The target is an EVE domain-containing protein from Chloroflexota.

Target sequence: MGINYWMFVESKQNSEITRKLDYSMFGVGTRYKRRAQRMKKNDRVIFYNRTIKSWTATATITEECFEDLSPVWEPKDNIDDFKYRVSLKPNHILKEDNYLNASKIGFRLEYVKKWIPEDWHLAFWDTLHLLPQKDFKLLEDVIKKYPSVKITS

Starting nanobody (VHH), numbered sequentially along the chain: EVQLVESGGGVVQPGGSLRLSCAASGFISDIGNAYWYRQAAGIERELIASINSDMVEGTVDSVKGRFTISRDNSENTMYLQMNSLRAEDTGLYYCTANISRRGSSRLDRTQYWGQGTLVTVSS

Computed backbone of the complex, before any changes:
């Protein structure tokens, strides 16, 4: 059984909430239910902050999709309930000053090659993406050059 | 019937400590994510801490370094250790957890809330 590699996309506000919770969980609404249900234990994850166009952390899924309505994230337009969640164990959390800006490396990804060069940022429009393994490993290799924030207690 | 019951609240002076407990009782198969929220008078309820089933825990900025969430799955109990308490920590503290009942799969979890335990920090 192969490992899938996911990218989770958040607004700045919700990325800050997720960071405060040590990247322990992620949630999507009903629009992404079927895609979320494809995530499996041990799949890998990279977080992307859409507002500042930067990758912030990597994690591993420890519990596949379940329903949870506890209020955690701020809904946009009050239609997101973030009901479909996965549990995570963070692998590498960048300091805010070391966030990996997409302008430095995004053009190297296989995931964006089908986009017009001026528009490749639109490839990251959705909340939940399945990445090629090659892309995930490229991003994680760059991320690992920086110290991780202490993940304790 | 599954219930969550908080305990450990009380009156404490600024700088003091309290340990809240949240015990889940009934026919429980599994506990997923667990959370602590608080509500002060005239303010919306706010998330203060979370812990997932893999023991990854976090706290919001206003309590980081002072509060610690933990859980003991063998006792079906979650805890909130509160140190260096301040007047603004006064409020009603609620636990909530996503729980599956005995005989159900972990995909059939539902959300349960406790009734709350009052914490008052005053000189």
């Amino acid at each position: 059984m192969g490992i899938n590699y996911w990218m989770f996309v958040e607004s700045k506000q919700n990325s800050e909430i997720t960071r405060k919770l040590d990247y322990s969980m992620f949630g999507v609404g009903t629009r992404y239910k079927r895609r979320a249900q494809r995530m499996k234990k041990n799949d890998r994850v990279i977080f992307y902050n859409r507002t500042i166009k930067s990758w912030t952390a990597t994690a591993t899924i420890t519990e596949e999709c379940f329903e949870d309505l506890s209020p955690v994230w701020e809904p946009k337009d009050n239609i997101d309930d973030f009901k479909y969640r996965v549990s995570l164990k963070p692998n590498h959390i960048l300091k805010e000053d070391n966030y990996l800006n997409a302008s430095k490396i995004g053009f190297r990804l296989e995931y964006v090659k089908k986009w017009i060069p001026e528009d490749w940022h639109l490839a990251f429009w959705d909340t939940l993406h399945l990445l090629p393994q090659k892309d995930f490993k490229l991003l994680e290799d760059v991320i690992k050059k920086y110290p991780s924030v202490k993940i304790t207690s | 019937e599954v219930q969550l019951v908080e305990s450990g609240g009380g009156v404490v002076q600024p700088g003091g400590s309290l340990r809240l407990s949240c015990a889940a009782s009934g026919f429980i198969s599994d506990i997923g994510n667990a959370y602590w929220y608080r509500q002060a008078a005239g303010i919306e309820r706010e998330l203060i801490a979370s812990i997932n089933s893999d023991m990854v825990e976090g706290t919001v900025d206003s309590v980081k370094g002072r509060f610690t969430i933990s859980r003991d799955n063998s006792e079906n109990t979650m805890y909130l250790q509160m140190n260096s308490l301040r007047a603004e920590d006064t409020g009603l503290y609620y636990c909530t957890a996503n729980i599956s009942r005995r005989g159900s799969s972990r995909l059939d979890r539902t959300q349960y809330w406790g009734q709350g335990t009052l914490v008052t920090v005053s000189s």

All structures and changes in binding described here come from computation, not from measurement.

Y35M/E57D ranks far lower than the starting design, which remains the current lead. In the start, Y35 of the binder's CDR1 lies against target M25, D68, S70 and V72 and hydrogen bonds to D68 and R85, while E57 in CDR2 only grazes target L21 and D22. The mutant cannot be placed reliably on the target. Methionine has neither the ring nor the hydroxyl of tyrosine, making Y35M the likelier cause, although the mutations are not separated.

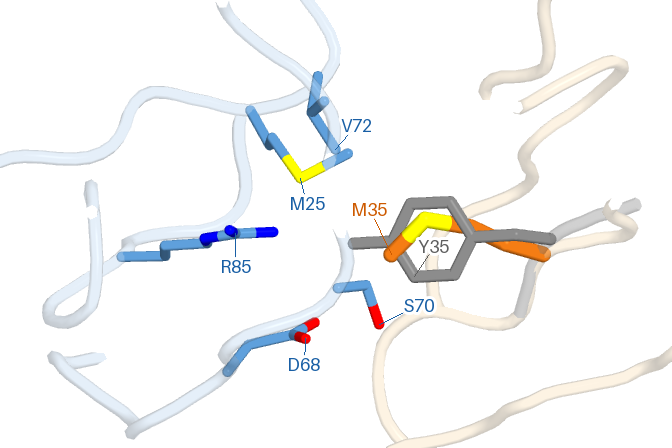
Y35M is shown with the old side chain in gray, the new one in orange, and target M25, D68, S70, V72 and R85 in blue. In every panel, a dashed line is a polar contact in that particular model; the text counts only contacts that most of the models share.

With S50K/T59P, computed binding goes down, and the start is kept. Both CDR2 residues make only light contact beforehand, S50 with target L21, S24 and M25, and T59 with target K20 and L21. Afterwards the binding mode is uncertain. A long, charged lysine may not fit where serine sits, and proline may distort the neighboring backbone.

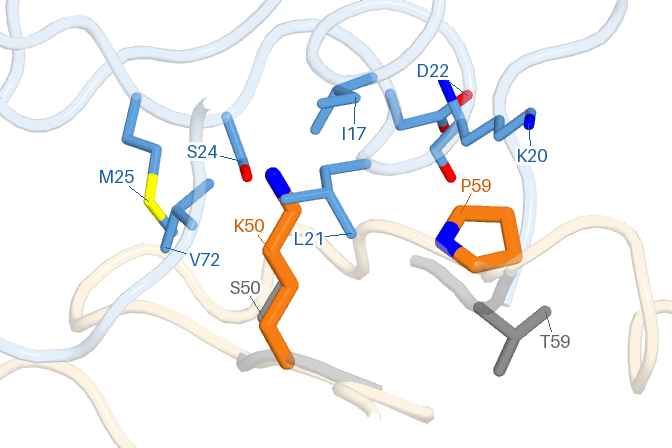
S50K/T59P is overlaid on the starting pose, near target K20, L21, S24 and M25.

D30F/S53K ranks higher and becomes the current lead. In CDR1, D30 holds a negative charge close to target E63, whereas the neutral F30 just brushes that residue. In CDR2, S53 hydrogen bonds to target E63; K53 instead bonds to the backbone of target T62 and rests against T62 and E63. Binder D54 also gains a hydrogen bond to target T62, and binder R109 settles against target F66. Relief of charge repulsion is a plausible reason for the gain, but either mutation could contribute.

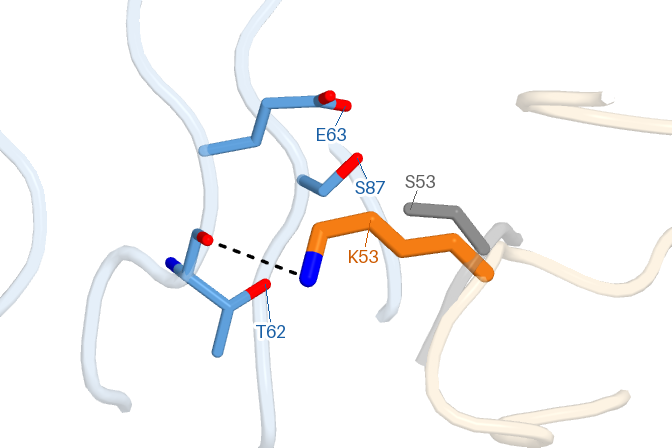
S53K is shown with target T62, E63 and S87.

D54A sends computed binding sharply down and is not kept. In the current lead, this CDR2 aspartate sits against target T62 and hydrogen bonds to it. Alanine's methyl group cannot make that bond, and no dependable complex is predicted. As the only mutation here, it indicates that the aspartate side chain matters, probably by holding CDR2 against the target strand.

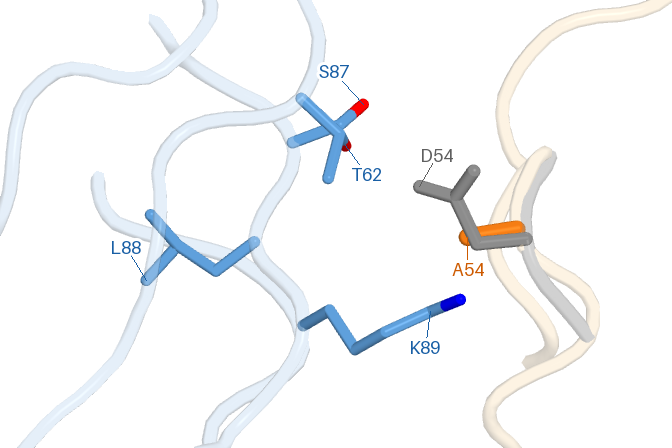
D54A is overlaid on the lead's pose, beside target T62, S87, L88 and K89.

The design carrying D54R/R109P ranks far below the current lead, with no clear docking position. It reverses the charge of the residue that bonds to target T62. It also removes a CDR3 arginine that forms a salt bridge with target E63 and leans on F66. Either loss might be enough, and proline could reshape the loop as well.

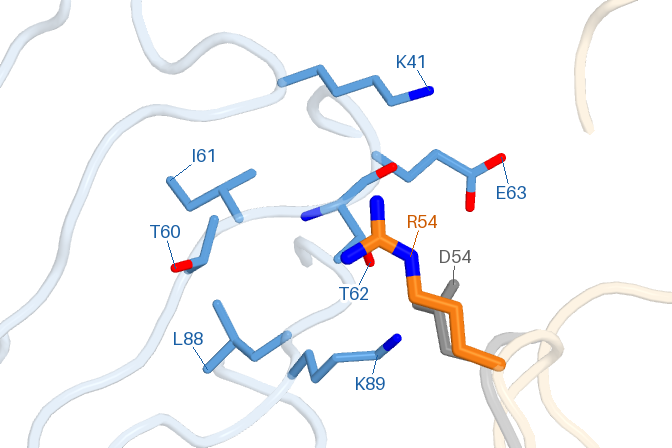
D54R is overlaid on the lead's pose, among target K41, T62, E63 and K89.

For D54A/R109L, computed binding again goes far down, and the modelled complex is unreliable. Leucine could in principle keep a nonpolar contact with target F66, but it cannot pair with the charge on E63. Since D54A is already very costly alone, this design says little about the leucine itself.

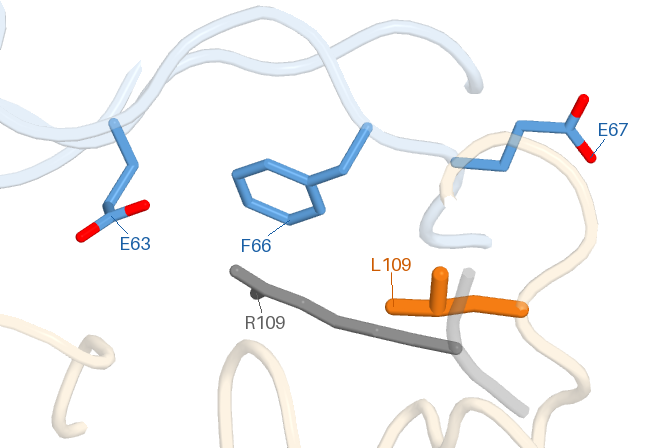
R109L is shown with target E63, F66 and E67.

K53N/L107K ranks about level with the current lead and is not carried forward. N53 gives up the lysine's contacts with target T62 and scarcely reaches E63. In CDR3, L107 lies against target E63 and E64; K107 stays against E64 and forms a salt bridge with it, but also approaches the like charge of target K40. Binder N33 picks up a hydrogen bond to target S87. The gains and losses appear to cancel.

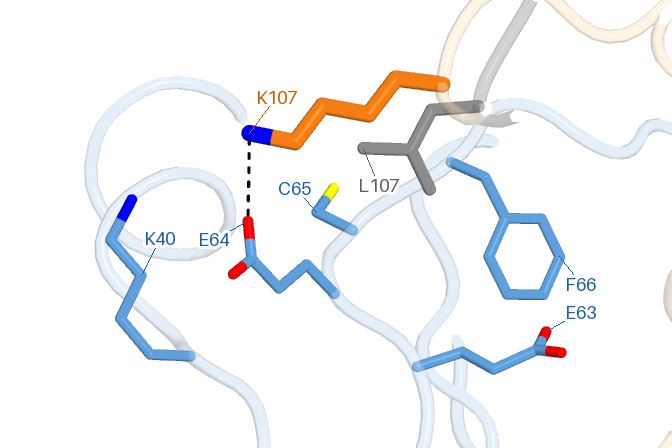
L107K is shown with target K40, E63, E64, C65 and F66.

R109L/Q111N ranks much lower, and its placement on the target is unresolved. Of these CDR3 residues, R109 provides a salt bridge to target E63 and contact with F66, and Q111 hydrogen bonds to target S70. Leucine removes the charge, while asparagine keeps the amide but is a carbon shorter and may fall short of its partner. Binder D54 is intact here, so CDR3 mutations can be very costly on their own.

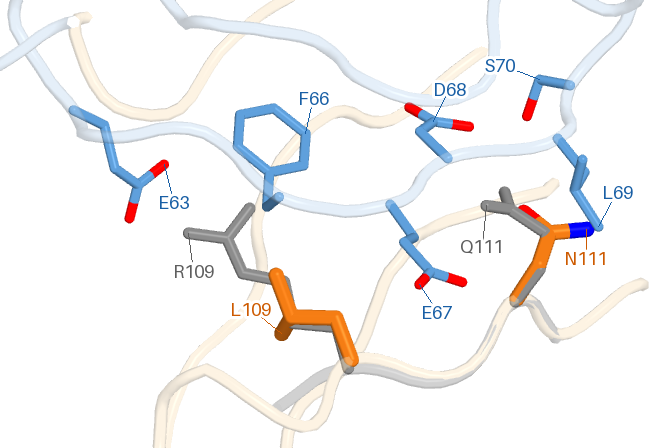
R109L/Q111N is overlaid on the lead's pose, alongside target E63, F66, D68 and S70.

With R109Y alone, computed binding goes down steeply. Tyrosine offers a ring that might suit target F66, but no positive charge for E63, and the prediction settles on no convincing complex. This suggests that the position needs arginine's charge and reach, and that an aromatic side chain is no substitute.

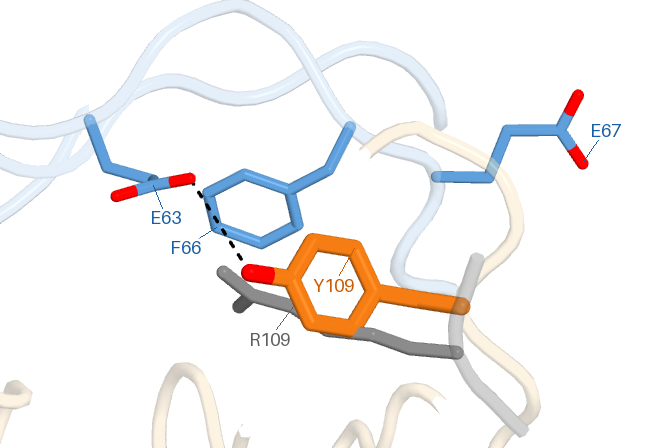
R109Y is shown beside target E63, F66 and E67.

Y35R/R109S falls far below the current lead in rank and has no well-defined binding mode. Serine is too short and lacks the charge to replace R109 at target E63 and F66. Arginine at binder position 35 might pair with target D68, but it would also bring a positive charge toward target R85 and remove the ring that lies on M25 and V72. Both mutations probably hurt.

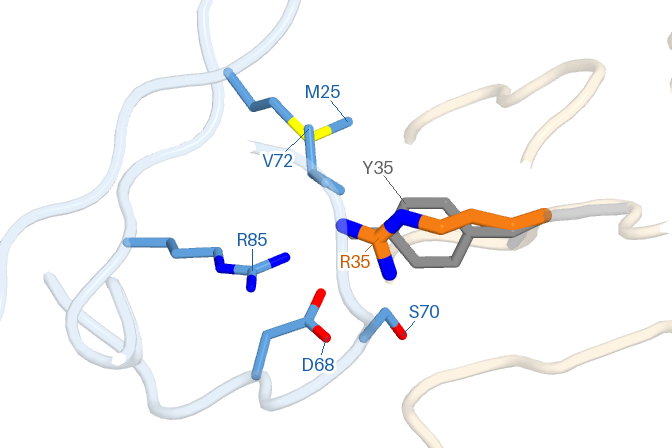
Y35R is overlaid on the lead's pose, with target M25, D68, S70, V72 and R85.

Computed binding goes down a long way for D54R/N98R. Besides changing the aspartate that bonds to target T62, this design replaces N98 in CDR3, which hydrogen bonds to the backbone of target E67 and touches D68. Arginine might seem suited to that acidic stretch, but a backbone bond depends on geometry that a longer side chain may not reproduce. With no trustworthy structure and D54 also changed, the effect of N98R stays unknown.

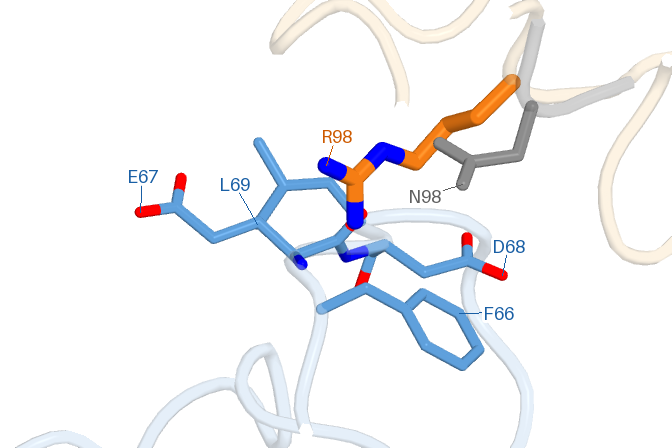
N98R is overlaid on the lead's pose, next to target F66, E67, D68 and L69.

F30K/Y35N ranks far lower and cannot be docked with confidence. Binder F30 makes only glancing contact with target E63, and a lysine there would at least carry a complementary charge. Suspicion therefore falls mainly on Y35N: asparagine can form hydrogen bonds, but is probably too small to cover target M25 and V72 while reaching D68 and R85.

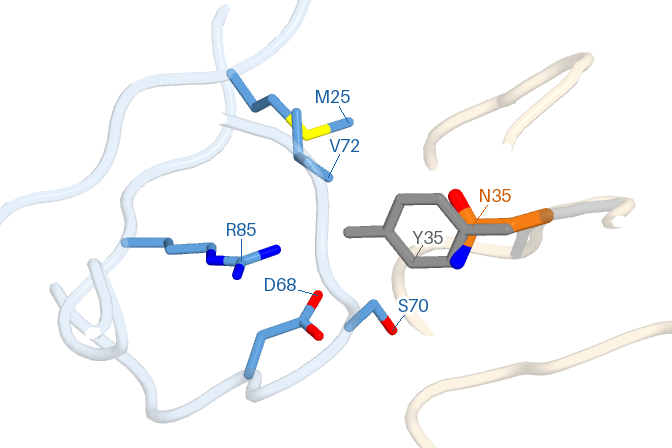
Y35N is overlaid on the lead's pose, facing target M25, D68, S70, V72 and R85.

With K53S/L107S, computed binding goes up, and this design becomes the current lead, retaining F30. Binder position 53 returns to its starting serine, trading the lysine's contacts for a hydrogen bond to target E63. S107 loses the leucine's contact with target E63 and E64 and only skims C65, while binder N33 gains a hydrogen bond to target S87. Small polar residues may fit more easily around this acidic patch, though neither mutation is isolated. The N33 bond also appears with K53N/L107K, so it is unlikely to be the whole explanation.

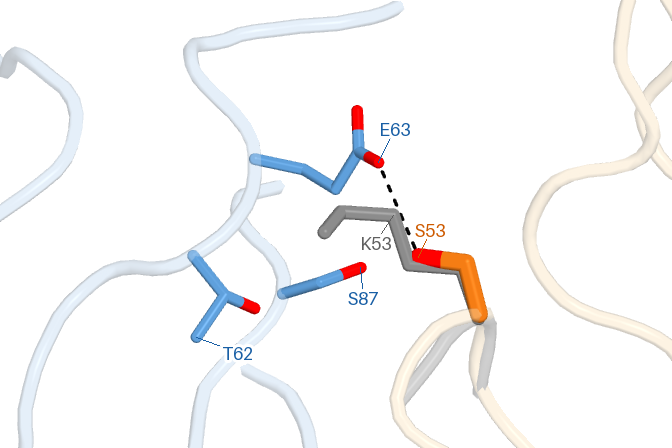
K53S is shown with target T62, E63 and S87.

E57A ranks higher still and takes over as the current lead. In the preceding lead, this CDR2 glutamate hydrogen bonds to S153 at the target's C-terminus; alanine drops that bond and lightly touches target L21 and D22. The contacts alone do not explain the gain. Possibly a bond to a chain end is worth little, and removing a negative charge near target D22 helps more.

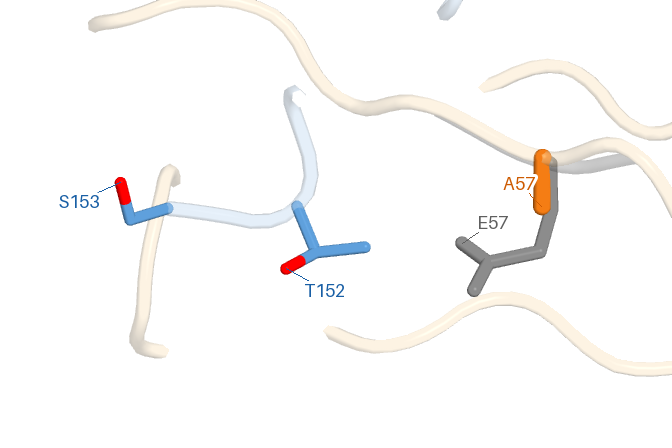
E57A is shown with target T152 and S153.

G58M/T59D brings computed binding far down. In the lead's CDR2, G58 sits just at the edge of target K20 and L21, and T59 shares a main-chain hydrogen bond with K20. M58 now presses against target L21, but D59 keeps no stable contact. Binder L47 loses its hold on target L21, F30 its packing against target E63, and N33 its bond to target S87, although Q111 gains contact with target L69. Such scattered changes suggest that the binder shifts as a whole, perhaps pushed by the methionine.

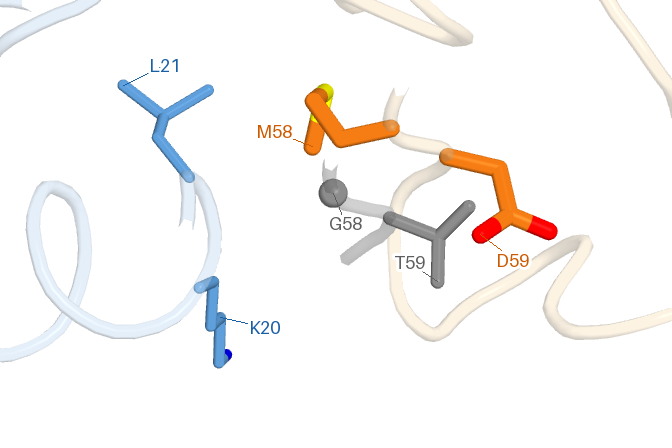
G58M/T59D is shown beside target K20 and L21.

Y35R on its own ranks far below the current lead, and no credible complex emerges. Binder R109 is present this time, so the drop belongs to position 35. Like methionine and asparagine, arginine presumably cannot match a flat ring against target M25 and V72 combined with a hydroxyl that bonds to both D68 and R85.

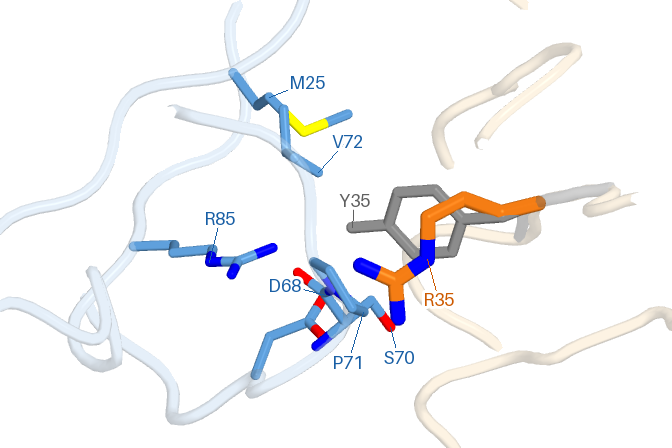
Y35R is overlaid on the lead's pose, among target M25, D68, S70, P71, V72 and R85.

Computed binding goes down heavily with G58Y. The glycine lies close to target K20 and L21 while hardly engaging them, and with tyrosine in its place the binder's position becomes uncertain. There may be no room for a large side chain, or CDR2 may need a backbone shape that glycine allows. A residue with little contact can still be hard to replace.

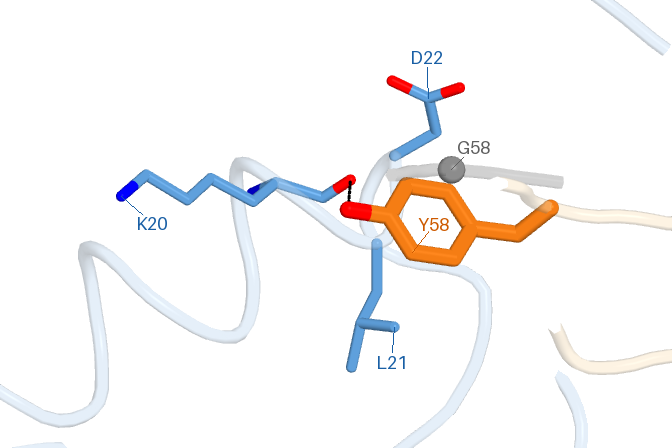
G58Y is shown with target K20, L21 and D22.

V56E/G58S ranks much lower, yields no reliable structure and leaves the current lead in place. In that lead, V56 of CDR2 nestles against target D22, S24, K89 and P90. Glutamate could pair with K89, but it replaces a compact nonpolar group with a negative charge near D22. Even serine may also be unwelcome at binder position 58, and this design cannot distinguish the two effects.

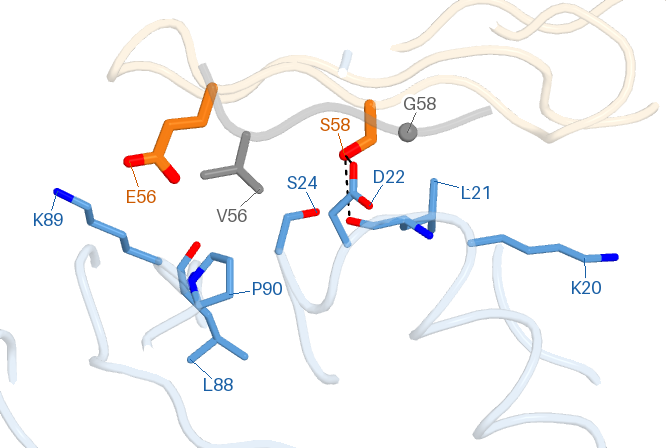
V56E/G58S is overlaid on the lead's pose, near target K20, L21, D22, S24, K89 and P90.

The best design of the series is the start plus D30F/E57A/L107S, with serine restored at position 53. It ranks far higher than the start, and its interface is predicted with confidence.

Its sequence is: EVQLVESGGGVVQPGGSLRLSCAASGFISFIGNAYWYRQAAGIERELIASINSDMVAGTVDSVKGRFTISRDNSENTMYLQMNSLRAEDTGLYYCTANISRRGSSRSDRTQYWGQGTLVTVSS

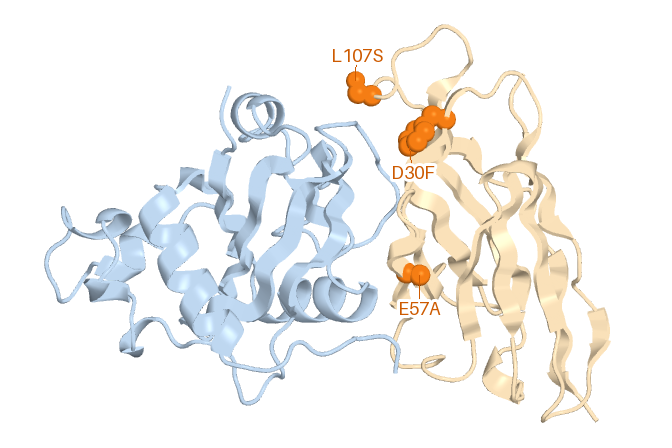
The whole final complex is shown with the target in pale blue, the binder in pale orange, and the side chains that differ from the start as orange spheres.

Against this target, the predictions favor a binder that keeps Y35, D54, G58 and R109, each of which is very costly to replace in a single mutation. Position 35 appears to need a ring and a hydroxyl for target M25, V72, D68 and R85. Position 54 suits a short hydrogen bond acceptor for target T62, position 109 a long cation for target E63 and F66, and position 58 a glycine beside target K20 and L21. Binder S50, V56, T59, N98 and Q111 also look worth keeping, though they are changed only in pairs.

Around target E63, the predictions favor neutral or positive binder residues: F30, S53, R106 and R109, with a small serine at 107. Near target D22, alanine is preferred to glutamate at binder position 57. The changes to avoid are acidic residues facing these target acids, bulk at position 58, and trading a well-fitted hydrogen bond or ring for a long side chain merely because its charge looks complementary.